Student: Which surface of this target, a bacterial PqqD family protein, does the nanobody cover? Here are the sequences.

Target: MKAQEAVVFTDLDDGSAVLLHLDNKFYYSLNESGSFMWQLIEKNDGAMSKEKLVEALCEQFDVSPDQAQSDVSEFIEDLTREGLISVKSDS

Starting nanobody: QVQLQESGGGLVQAGGSLRLSCAASGRIDDNFIMGWFRQAPGKEREFVAAIRWSGDSTNYADSVKGRFTISRDNAKNTVYLQMNSLKPEDTAVYYCAALDLRSSSLGKAYWGQGTQVTVSS

Backbone model:
Amino acid sequence: MKAQEAVVFTDLDDGSAVLLHLDNKFYYSLNESGSFMWQLIEKNDGAMSKEKLVEALCEQFDVSPDQAQSDVSEFIEDLTREGLISVKSDS
Amino acid sequence: QVQLQESGGGLVQAGGSLRLSCAASGRIDDNFIMGWFRQAPGKEREFVAAIRWSGDSTNYADSVKGRFTISRDNAKNTVYLQMNSLKPEDTAVYYCAALDLRSSSLGKAYWGQGTQVTVSS
């Protein structure tokens, strides 16, 4: 999955962040886990997967693998719906 | 649910000062970040300043550090942006934002309608 280039990330220095979509001009809040996951997606430029995000979330936060998988899936669905990332089709 | 109303914008000479206010309807608690963003003609909307409602954490864009100060008044449910040493490049529509961090990992921010600040030379 890959972060859209027209998206600006602003770190608020308390673990939270804001995303601005330059094309549609909507703003989005990221909590601590959302900010963490977004930065991994952006840093890895298309190499990040749901499985790697689940592993990273479990290491960084006190969450079970089942909860992490649910949170990652919801986050990715939300990001895709808002046009903030692109996700390759399974093929 | 939070509604935001900005006020205090206007026309000011370069070197002057202006104070923006953002009154929130509804309860603002320790899980909120309040902030100011601005958008100049022909430019993207950019971050200006933010304050954590719980306490003393503030953050400023480099372009405004030392000139702008964000503060809050818990009793009035209001945040302020004191803008000093204003420059023509500070001309923009200024938007108040509220970020509720209790929700899911991704949320939409609450926004005011904006207030125009025009700095003339």
């Amino acid at each position: 999955m890959k972060a859209q280039e027209a998206v600006v990330f602003t770190d608020l220095d308390d673990g939270s962040a804001v995303l601005l979509h330059l094309d549609n001009k909507f703003y989005y809040s990221l909590n601590e886990s959302g900010s963490f996951m977004w930065q991994l997606i952006e840093k890895n430029d298309g190499a990040m997967s749901k499985e790697k995000l689940v592993e990273a979330l479990c290491e960084q936060f006190d969450v079970s693998p089942d909860q992490a998988q649910s949170d990652v899936s919801e986050f990715i669905e939300d990001l895709t719906r808002e046009g903030l990332i692109s996700v390759k089709s399974d093929s | 649910q939070v509604q935001l109303q900005e006020s205090g914008g206007g026309l000011v000479q370069a070197g002057g000062s202006l104070r923006l206010s953002c009154a929130a309807s509804g309860r603002i608690d320790d899980n909120f970040i309040m902030g100011w963003f601005r958008q100049a003609p022909g430019k993207e909307r950019e971050f200006v300043a933010a304050i954590r409602w719980s306490g003393d954490s503030t953050n400023y864009a480099d372009s405004v550090k030392g000139r702008f100060t964000i503060s809050r008044d818990n009793a009035k449910n209001t945040v302020y942006l004191q803008m000093n040493s204003l420059k023509p490049e500070d001309t923009a529509v200024y938007y108040c934002a509220a970020l509720d961090l209790r929700s899911s990992s991704l949320g939409k921010a609450y926004w005011g309608q904006g207030t125009q600040v025009t700095v003339s030379s």

Tutor: It spans strands carrying Val18 and Tyr27 to Leu30, loops holding Leu12, Asp14, Ser16, Asn31 and Leu84, and a helical face including Asp71, Glu74, Phe75, Asp78 and Leu79. Numbering is sequential along each chain, not by an antibody scheme. Every structure and binding outcome here is computed, not measured. Each round alters the running best, initially the starting nanobody, whose placement on the target is uncertain.

Student: Will Ser105→Phe + Gly107→Tyr, in the nanobody's CDR3 loop, let it engage the target more strongly?

Tutor: No, less strongly, by prediction. Two small residues become aromatic, but neither design docks reliably, so contacts cannot explain the drop.

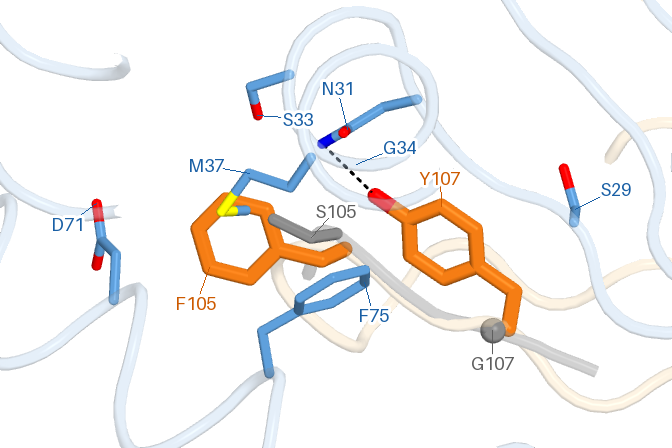
Ser105→Phe + Gly107→Tyr near the target's Ser29, Asn31 and Phe75, with old side chains gray, new ones orange and target residues blue. These views use one predicted model apiece and draw its polar contacts as dashes; the discussion ignores those that don't recur across predictions.

Student: Should Leu99→Ile + Gly107→Tyr, both in CDR3, be considered a gain-of-binding variant?

Tutor: No, it is predicted to lose binding. Isoleucine moves leucine's branch nearer the backbone and tyrosine again replaces a flexible glycine, but there is no dependable pose to interpret.

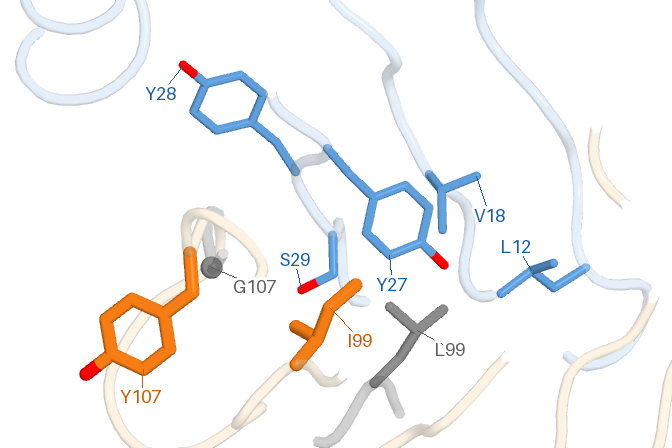
Leu99→Ile + Gly107→Tyr with the target's Val18, Tyr27 and Ser29.

Student: What is the expected affinity change for Arg52→Leu + Leu99→Ile + Gly107→Ser?

Tutor: A predicted decrease. CDR2 gives up a positive charge alongside the two CDR3 changes. Placement remains unresolved, and the starting nanobody stays the running best.

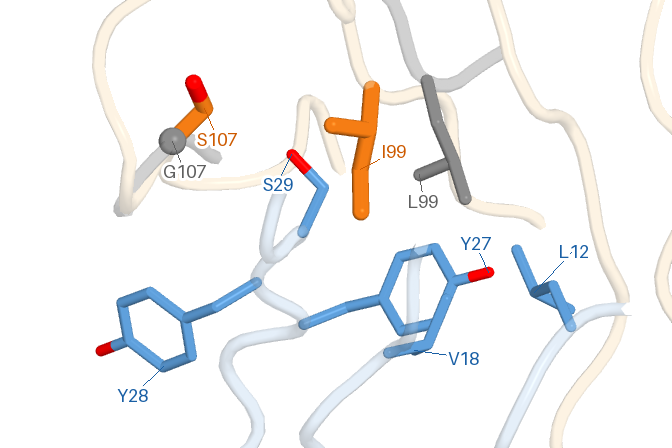
Leu99→Ile + Gly107→Ser with the target's Val18, Tyr28 and Ser29.

Student: Does Ile33→Ser + Gly55→Ser + Ser105→Gly damage the interface?

Tutor: No, it likely benefits binding, and becomes the running best. A credible pose appears, with Gly105 hydrogen-bonded backbone to backbone with the target's Asn31. In CDR1, Ser33 only grazes the target's Asp14, while Ser55 in CDR2 makes no consistent contact. Glycine may let CDR3 settle close to the target, though the three changes share the credit.

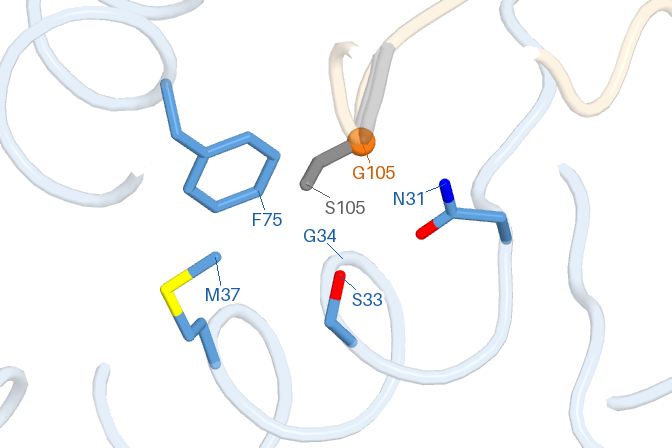
Ser105→Gly beside the target's Asn31, Gly34 and Phe75.

Student: Will Asp100→Tyr + Gly107→Asp, in CDR3, make it engage more strongly?

Tutor: No, far less strongly in the prediction. Asp100 and Gly107 both hydrogen-bond with the target's Ser29, the glycine backbone to backbone, and the variant has no reliable pose. Such close pairing may leave little room for a side chain at 107.

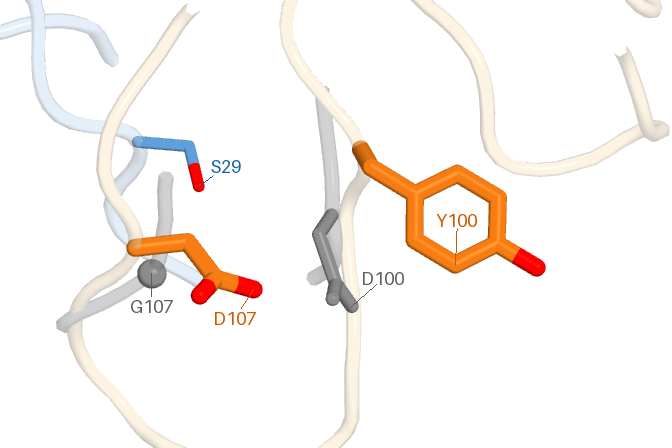
Asp100→Tyr + Gly107→Asp around the target's Ser29.

Student: Is Leu99→Met + Ser104→Pro + Gly105→Ser a gain-of-binding variant?

Tutor: No, it loses predicted binding. In the running best, Leu99 rests against the target's Val18 and Ser29, Ser104 brushes Asn31, Phe75 and Asp78, and Gly105 bonds to Asn31. The variant's placement is uncertain. Proline's rigidity or the loss of glycine could distort this turn.

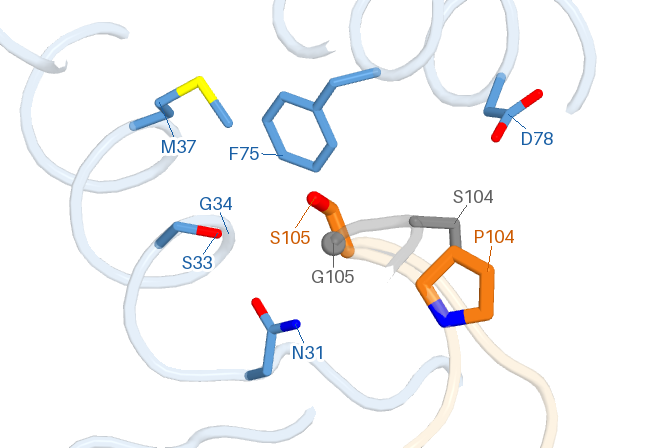
Ser104→Pro + Gly105→Ser near the target's Asn31, Phe75 and Asp78.

Student: How is affinity expected to change with Leu99→Met + Asp100→Glu + Leu106→Arg?

Tutor: A large predicted decrease, with no trustworthy pose. Leu106 normally nestles among the target's Tyr28, Phe75, Asp78, Leu79 and Leu84. That mostly hydrophobic pocket probably suits a charged arginine poorly, although the other changes may contribute.

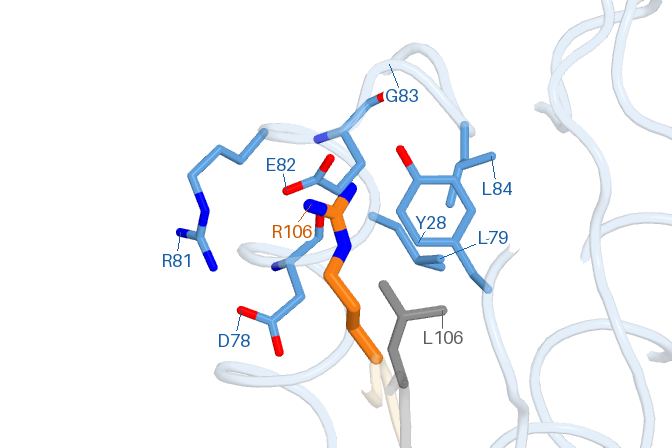
Leu106→Arg, overlaid on the earlier design's pose, near the target's Tyr28, Leu79 and Leu84.

Student: Does Asp100→Glu + Leu101→Phe + Ser103→Arg, all in CDR3, harm the interface?

Tutor: No, it likely benefits binding greatly, and all three carry forward. Glu100 keeps the backbone hydrogen bond to the target's Ser29. Phe101 covers the target's Ser16 and Asn31, as leucine does, and adds Ser29 and Leu30. Where Ser103 only skims Asn31, Arg103 makes a backbone hydrogen bond to it, lies against Gln67 and forms a salt bridge with Asp71.

The nanobody's Arg102 also gains a salt bridge to the target's Asp78, while Leu99 slips off Ser29. Broader packing and positive charge facing an acidic helix plausibly both help.

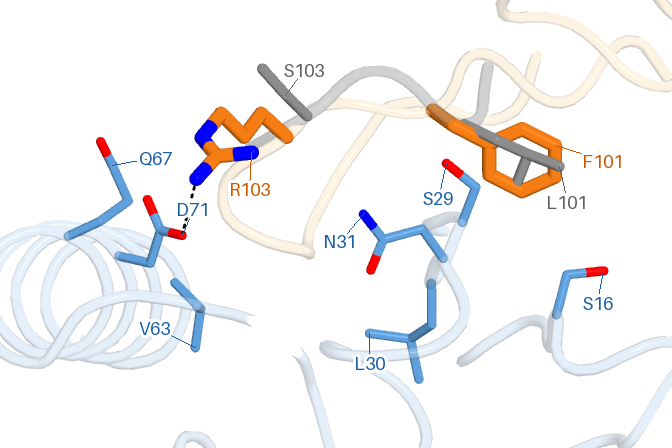
Leu101→Phe + Ser103→Arg with the target's Ser16, Leu30, Gln67 and Asp71.

Student: Will Leu106→Tyr + Lys108→Tyr + Ala109→Ile, further along CDR3, strengthen engagement?

Tutor: No, the prediction is much weaker binding. Tyr108 retains the backbone bond to the target's Ser29, and Ile109 adds Val18, Tyr28 and Ser29 to alanine's contact with Tyr27. But Tyr106 trades the target's Leu84 for Glu82, and the nanobody's Arg102 loses its bridge to Asp78. Extra contacts apparently cannot offset a poorer pocket fit and a lost charge pair.

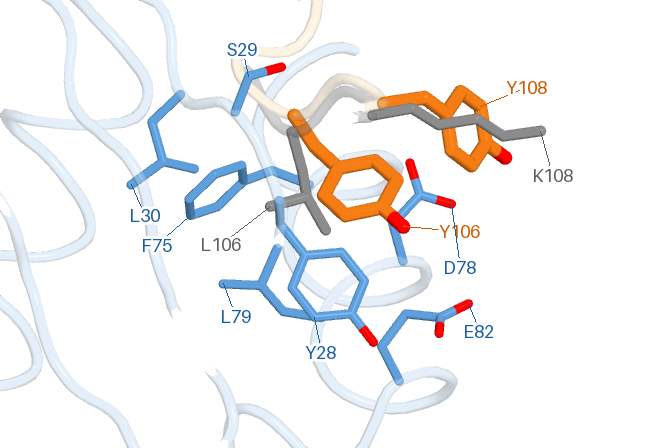
Leu106→Tyr + Lys108→Tyr with the target's Tyr28, Ser29, Phe75 and Glu82.

Student: Should Glu100→Asp + Arg102→Leu count as gaining binding?

Tutor: No, it loses predicted binding heavily. Both positions keep their backbone bonds, to the target's Ser29 and Asn31 respectively, but leucine cannot form a salt bridge with Asp78. That is the likeliest cause, and new hydrogen bonds from the nanobody's Asn59 and Ser104 do not compensate.

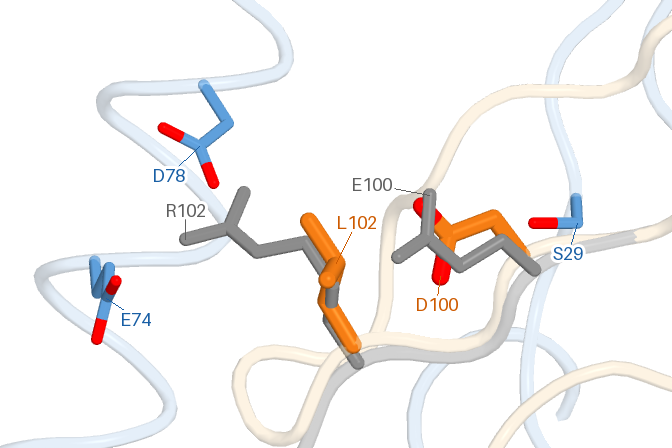
Glu100→Asp + Arg102→Leu near the target's Ser29, Glu74 and Asp78.

Student: What affinity change is expected for Ser104→Asn + Leu106→Tyr?

Tutor: A large computed decrease. Ser104 touches the target's Glu74; asparagine also reaches Asp71 and hydrogen-bonds to Asp78. Yet Tyr106 again misses the target's Leu84, and Arg102 again loses its bridge. The repetition suggests that the larger ring disturbs the pocket and its acidic rim, though tyrosine is not tested alone.

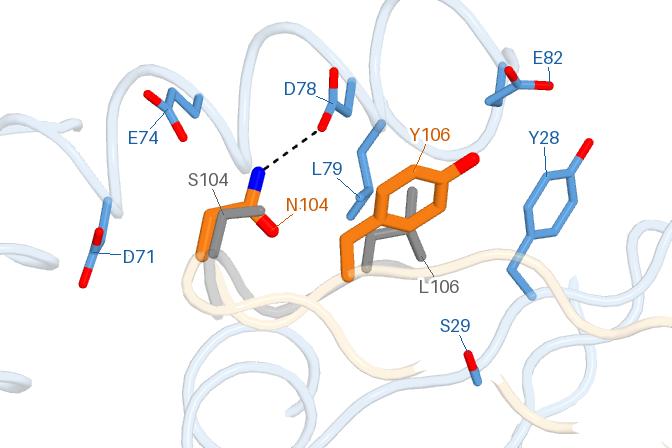
Ser104→Asn + Leu106→Tyr with the target's Tyr28, Glu74 and Asp78.

Student: Would Phe101→Glu + Gly105→Ser damage the interface?

Tutor: Yes, binding likely suffers badly, and the pose becomes uncertain. A charge replaces the ring lying across the target's Ser16 and Ser29 to Asn31, while serine may crowd the backbone pairing with Asn31. Either could be responsible.

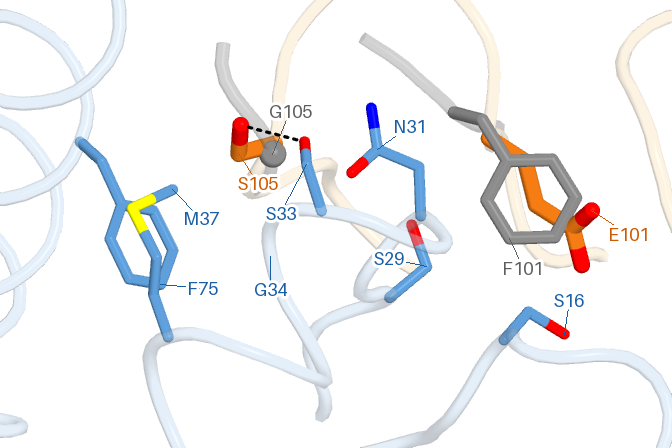
Phe101→Glu + Gly105→Ser near the target's Ser16, Ser29 and Asn31.

Student: Will Arg102→His + Gly107→Gln let the nanobody hold on more strongly?

Tutor: No, far less strongly as modelled, with no settled placement. Histidine is shorter and mostly neutral, a poor substitute for arginine opposite the target's Asp78. Glutamine adds bulk where glycine pairs with Ser29.

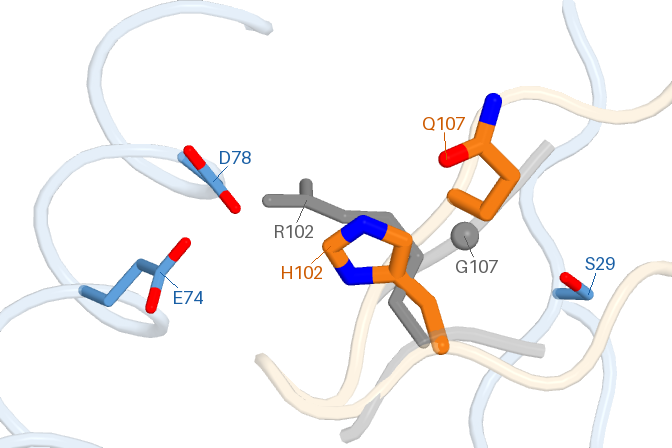
Arg102→His + Gly107→Gln with the target's Ser29, Glu74 and Asp78.

Student: Is Leu99→Ile + Arg103→Ile a variant that gains binding?

Tutor: No, it shows a large predicted loss. Ile99 still touches the target's Val18. Ile103 keeps the backbone bond to Asn31 but loses Gln67 and the Asp71 salt bridge. Nearby, Gly105 loses its bond to Asn31 and Leu106 leaves Phe75, so the arginine may help hold the whole turn in place.

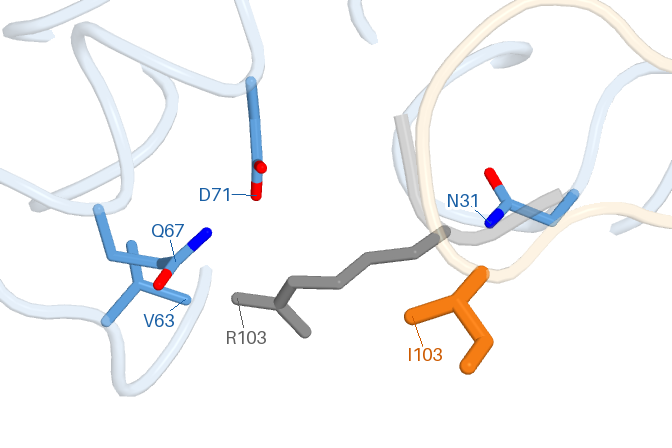
Arg103→Ile beside the target's Asn31, Gln67 and Asp71.

Student: What should happen to affinity with Phe101→Ile + Gly105→Thr?

Tutor: A steep predicted decrease, and docking becomes unreliable. Isoleucine is hydrophobic but lacks the ring's broad face. Threonine puts a branched side chain where glycine meets the target's Asn31, which fits the idea that space there is tight.

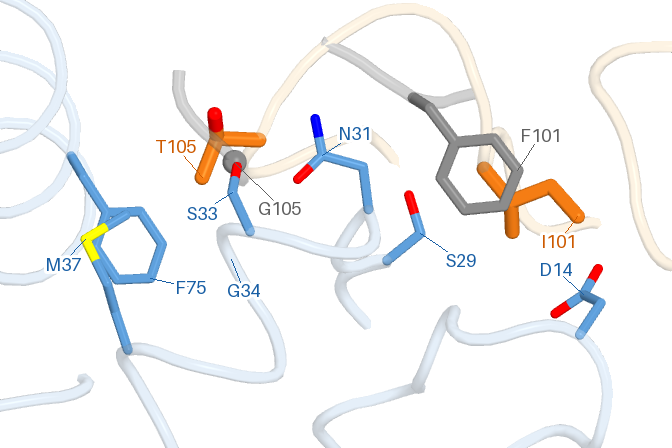
Phe101→Ile + Gly105→Thr near the target's Ser29, Asn31 and Gly34.

Student: Does Leu99→Trp + Glu100→Thr + Ser104→Tyr hurt the interface?

Tutor: Yes, binding likely suffers severely. The original residues meet the target's Val18, Ser29 and Glu74 respectively, whereas the variant cannot be placed with confidence. Two large rings may overcrowd the loop, but no contacts identify a culprit.

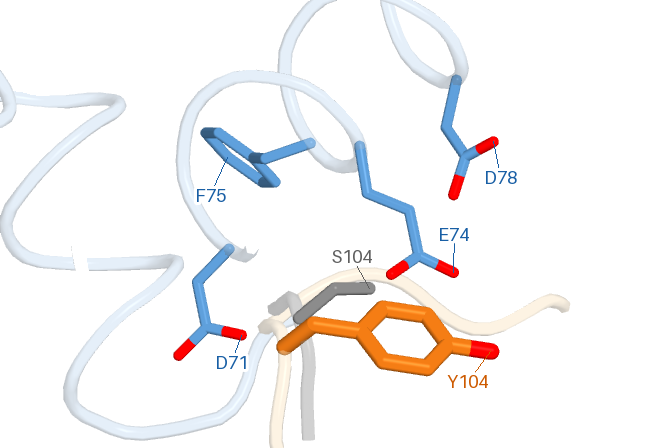
Ser104→Tyr by the target's Asp71, Glu74 and Asp78.

Student: Will Glu100→Lys + Lys108→Ser make for stronger engagement?

Tutor: Yes, stronger by prediction, and this becomes the running best. Both positions keep their backbone hydrogen bonds to the target's Ser29, so contacts do not explain the gain. A more positive loop might suit this acidic surface.

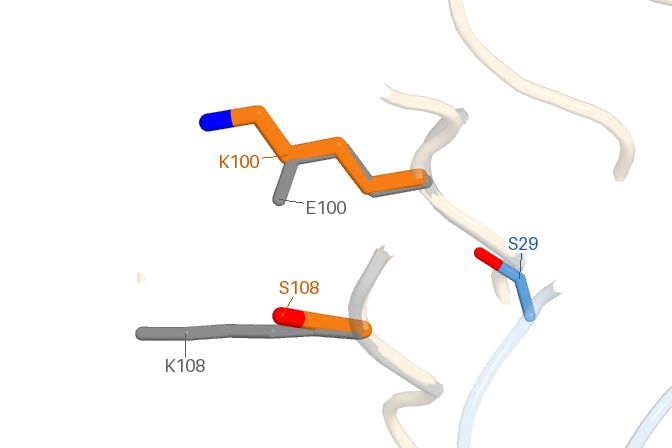
Glu100→Lys + Lys108→Ser around the target's Ser29.

Student: Should Leu106→Phe + Ser108→Leu be considered a gain in binding?

Tutor: No, predicted binding falls sharply, with no dependable pose. Ser108's bond to the target's Ser29 uses backbone and persists with lysine or tyrosine, so suspicion falls more on Phe106. The pocket beside the target's Phe75 and Leu84 seems to need leucine's shape as well as its hydrophobicity.

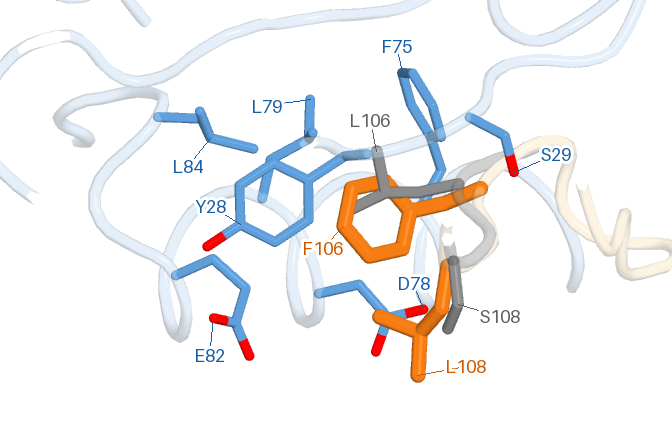
Leu106→Phe + Ser108→Leu with the target's Ser29, Phe75 and Leu84.

Student: What is the expected affinity change for Asn59→Met + Ala109→Val?

Tutor: A predicted increase, and both are kept. In CDR2, Met59 retains asparagine's contact with the target's Asp14 and adds Leu12. Val109 extends alanine's contact with Tyr27 to Tyr28 and Ser29, and Leu99 regains Ser29. Modestly larger hydrophobic side chains probably fill spare room. Isoleucine at 109 also adds contacts, so its earlier loss may stem from the accompanying changes.

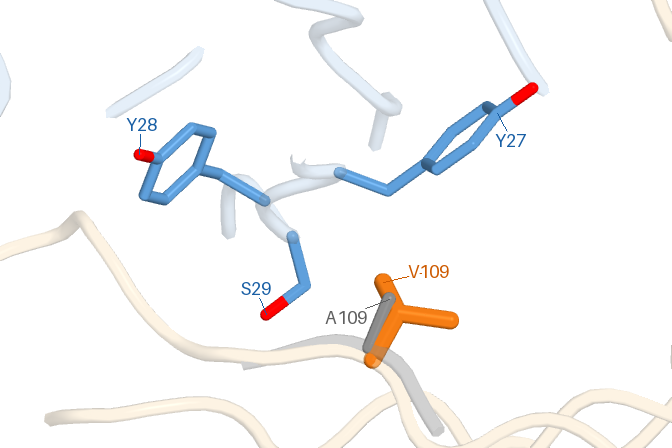
Ala109→Val against the target's Tyr27, Tyr28 and Ser29.

Student: Which design comes out best overall?

Tutor: That one, with a confident modelled interface and far better predicted binding than the start.

Final nanobody: QVQLQESGGGLVQAGGSLRLSCAASGRIDDNFSMGWFRQAPGKEREFVAAIRWSSDSTMYADSVKGRFTISRDNAKNTVYLQMNSLKPEDTAVYYCAALKFRRSGLGSVYWGQGTQVTVSS

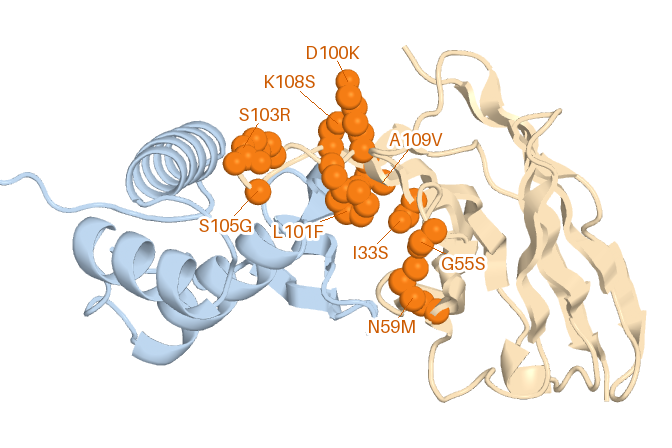
The final complex, with the target pale blue, the nanobody pale orange and side chains differing from the start as orange spheres.

Student: So what does this target want from a binder?

Tutor: The predictions favor a CDR3 that hydrogen-bonds through its backbone to the target's Ser29 and Asn31, with glycines at 105 and 107. They favor Leu106 in the hydrophobic pocket, Phe101's broad ring, and long positive side chains facing the acidic helix: Arg102 toward Glu74 and Asp78, and Arg103 toward Asp71.

Around that core, the nanobody's Arg52 pairs with the target's Asp14 and Glu32, Met59 and framework Phe47 cover Leu12, Leu99 meets Val18, and Val109 joins framework Arg45 and Trp111 against Tyr27. Positions 100 and 108 bond through backbone and appear more adaptable, with lysine and serine the preferred pair.

Since the changes come in groups, individual roles remain inferences. Still, the predictions argue against side chains at 105 or 107, rings or charge at 106, bulk at 104, replacing Phe101, and removing either CDR3 arginine.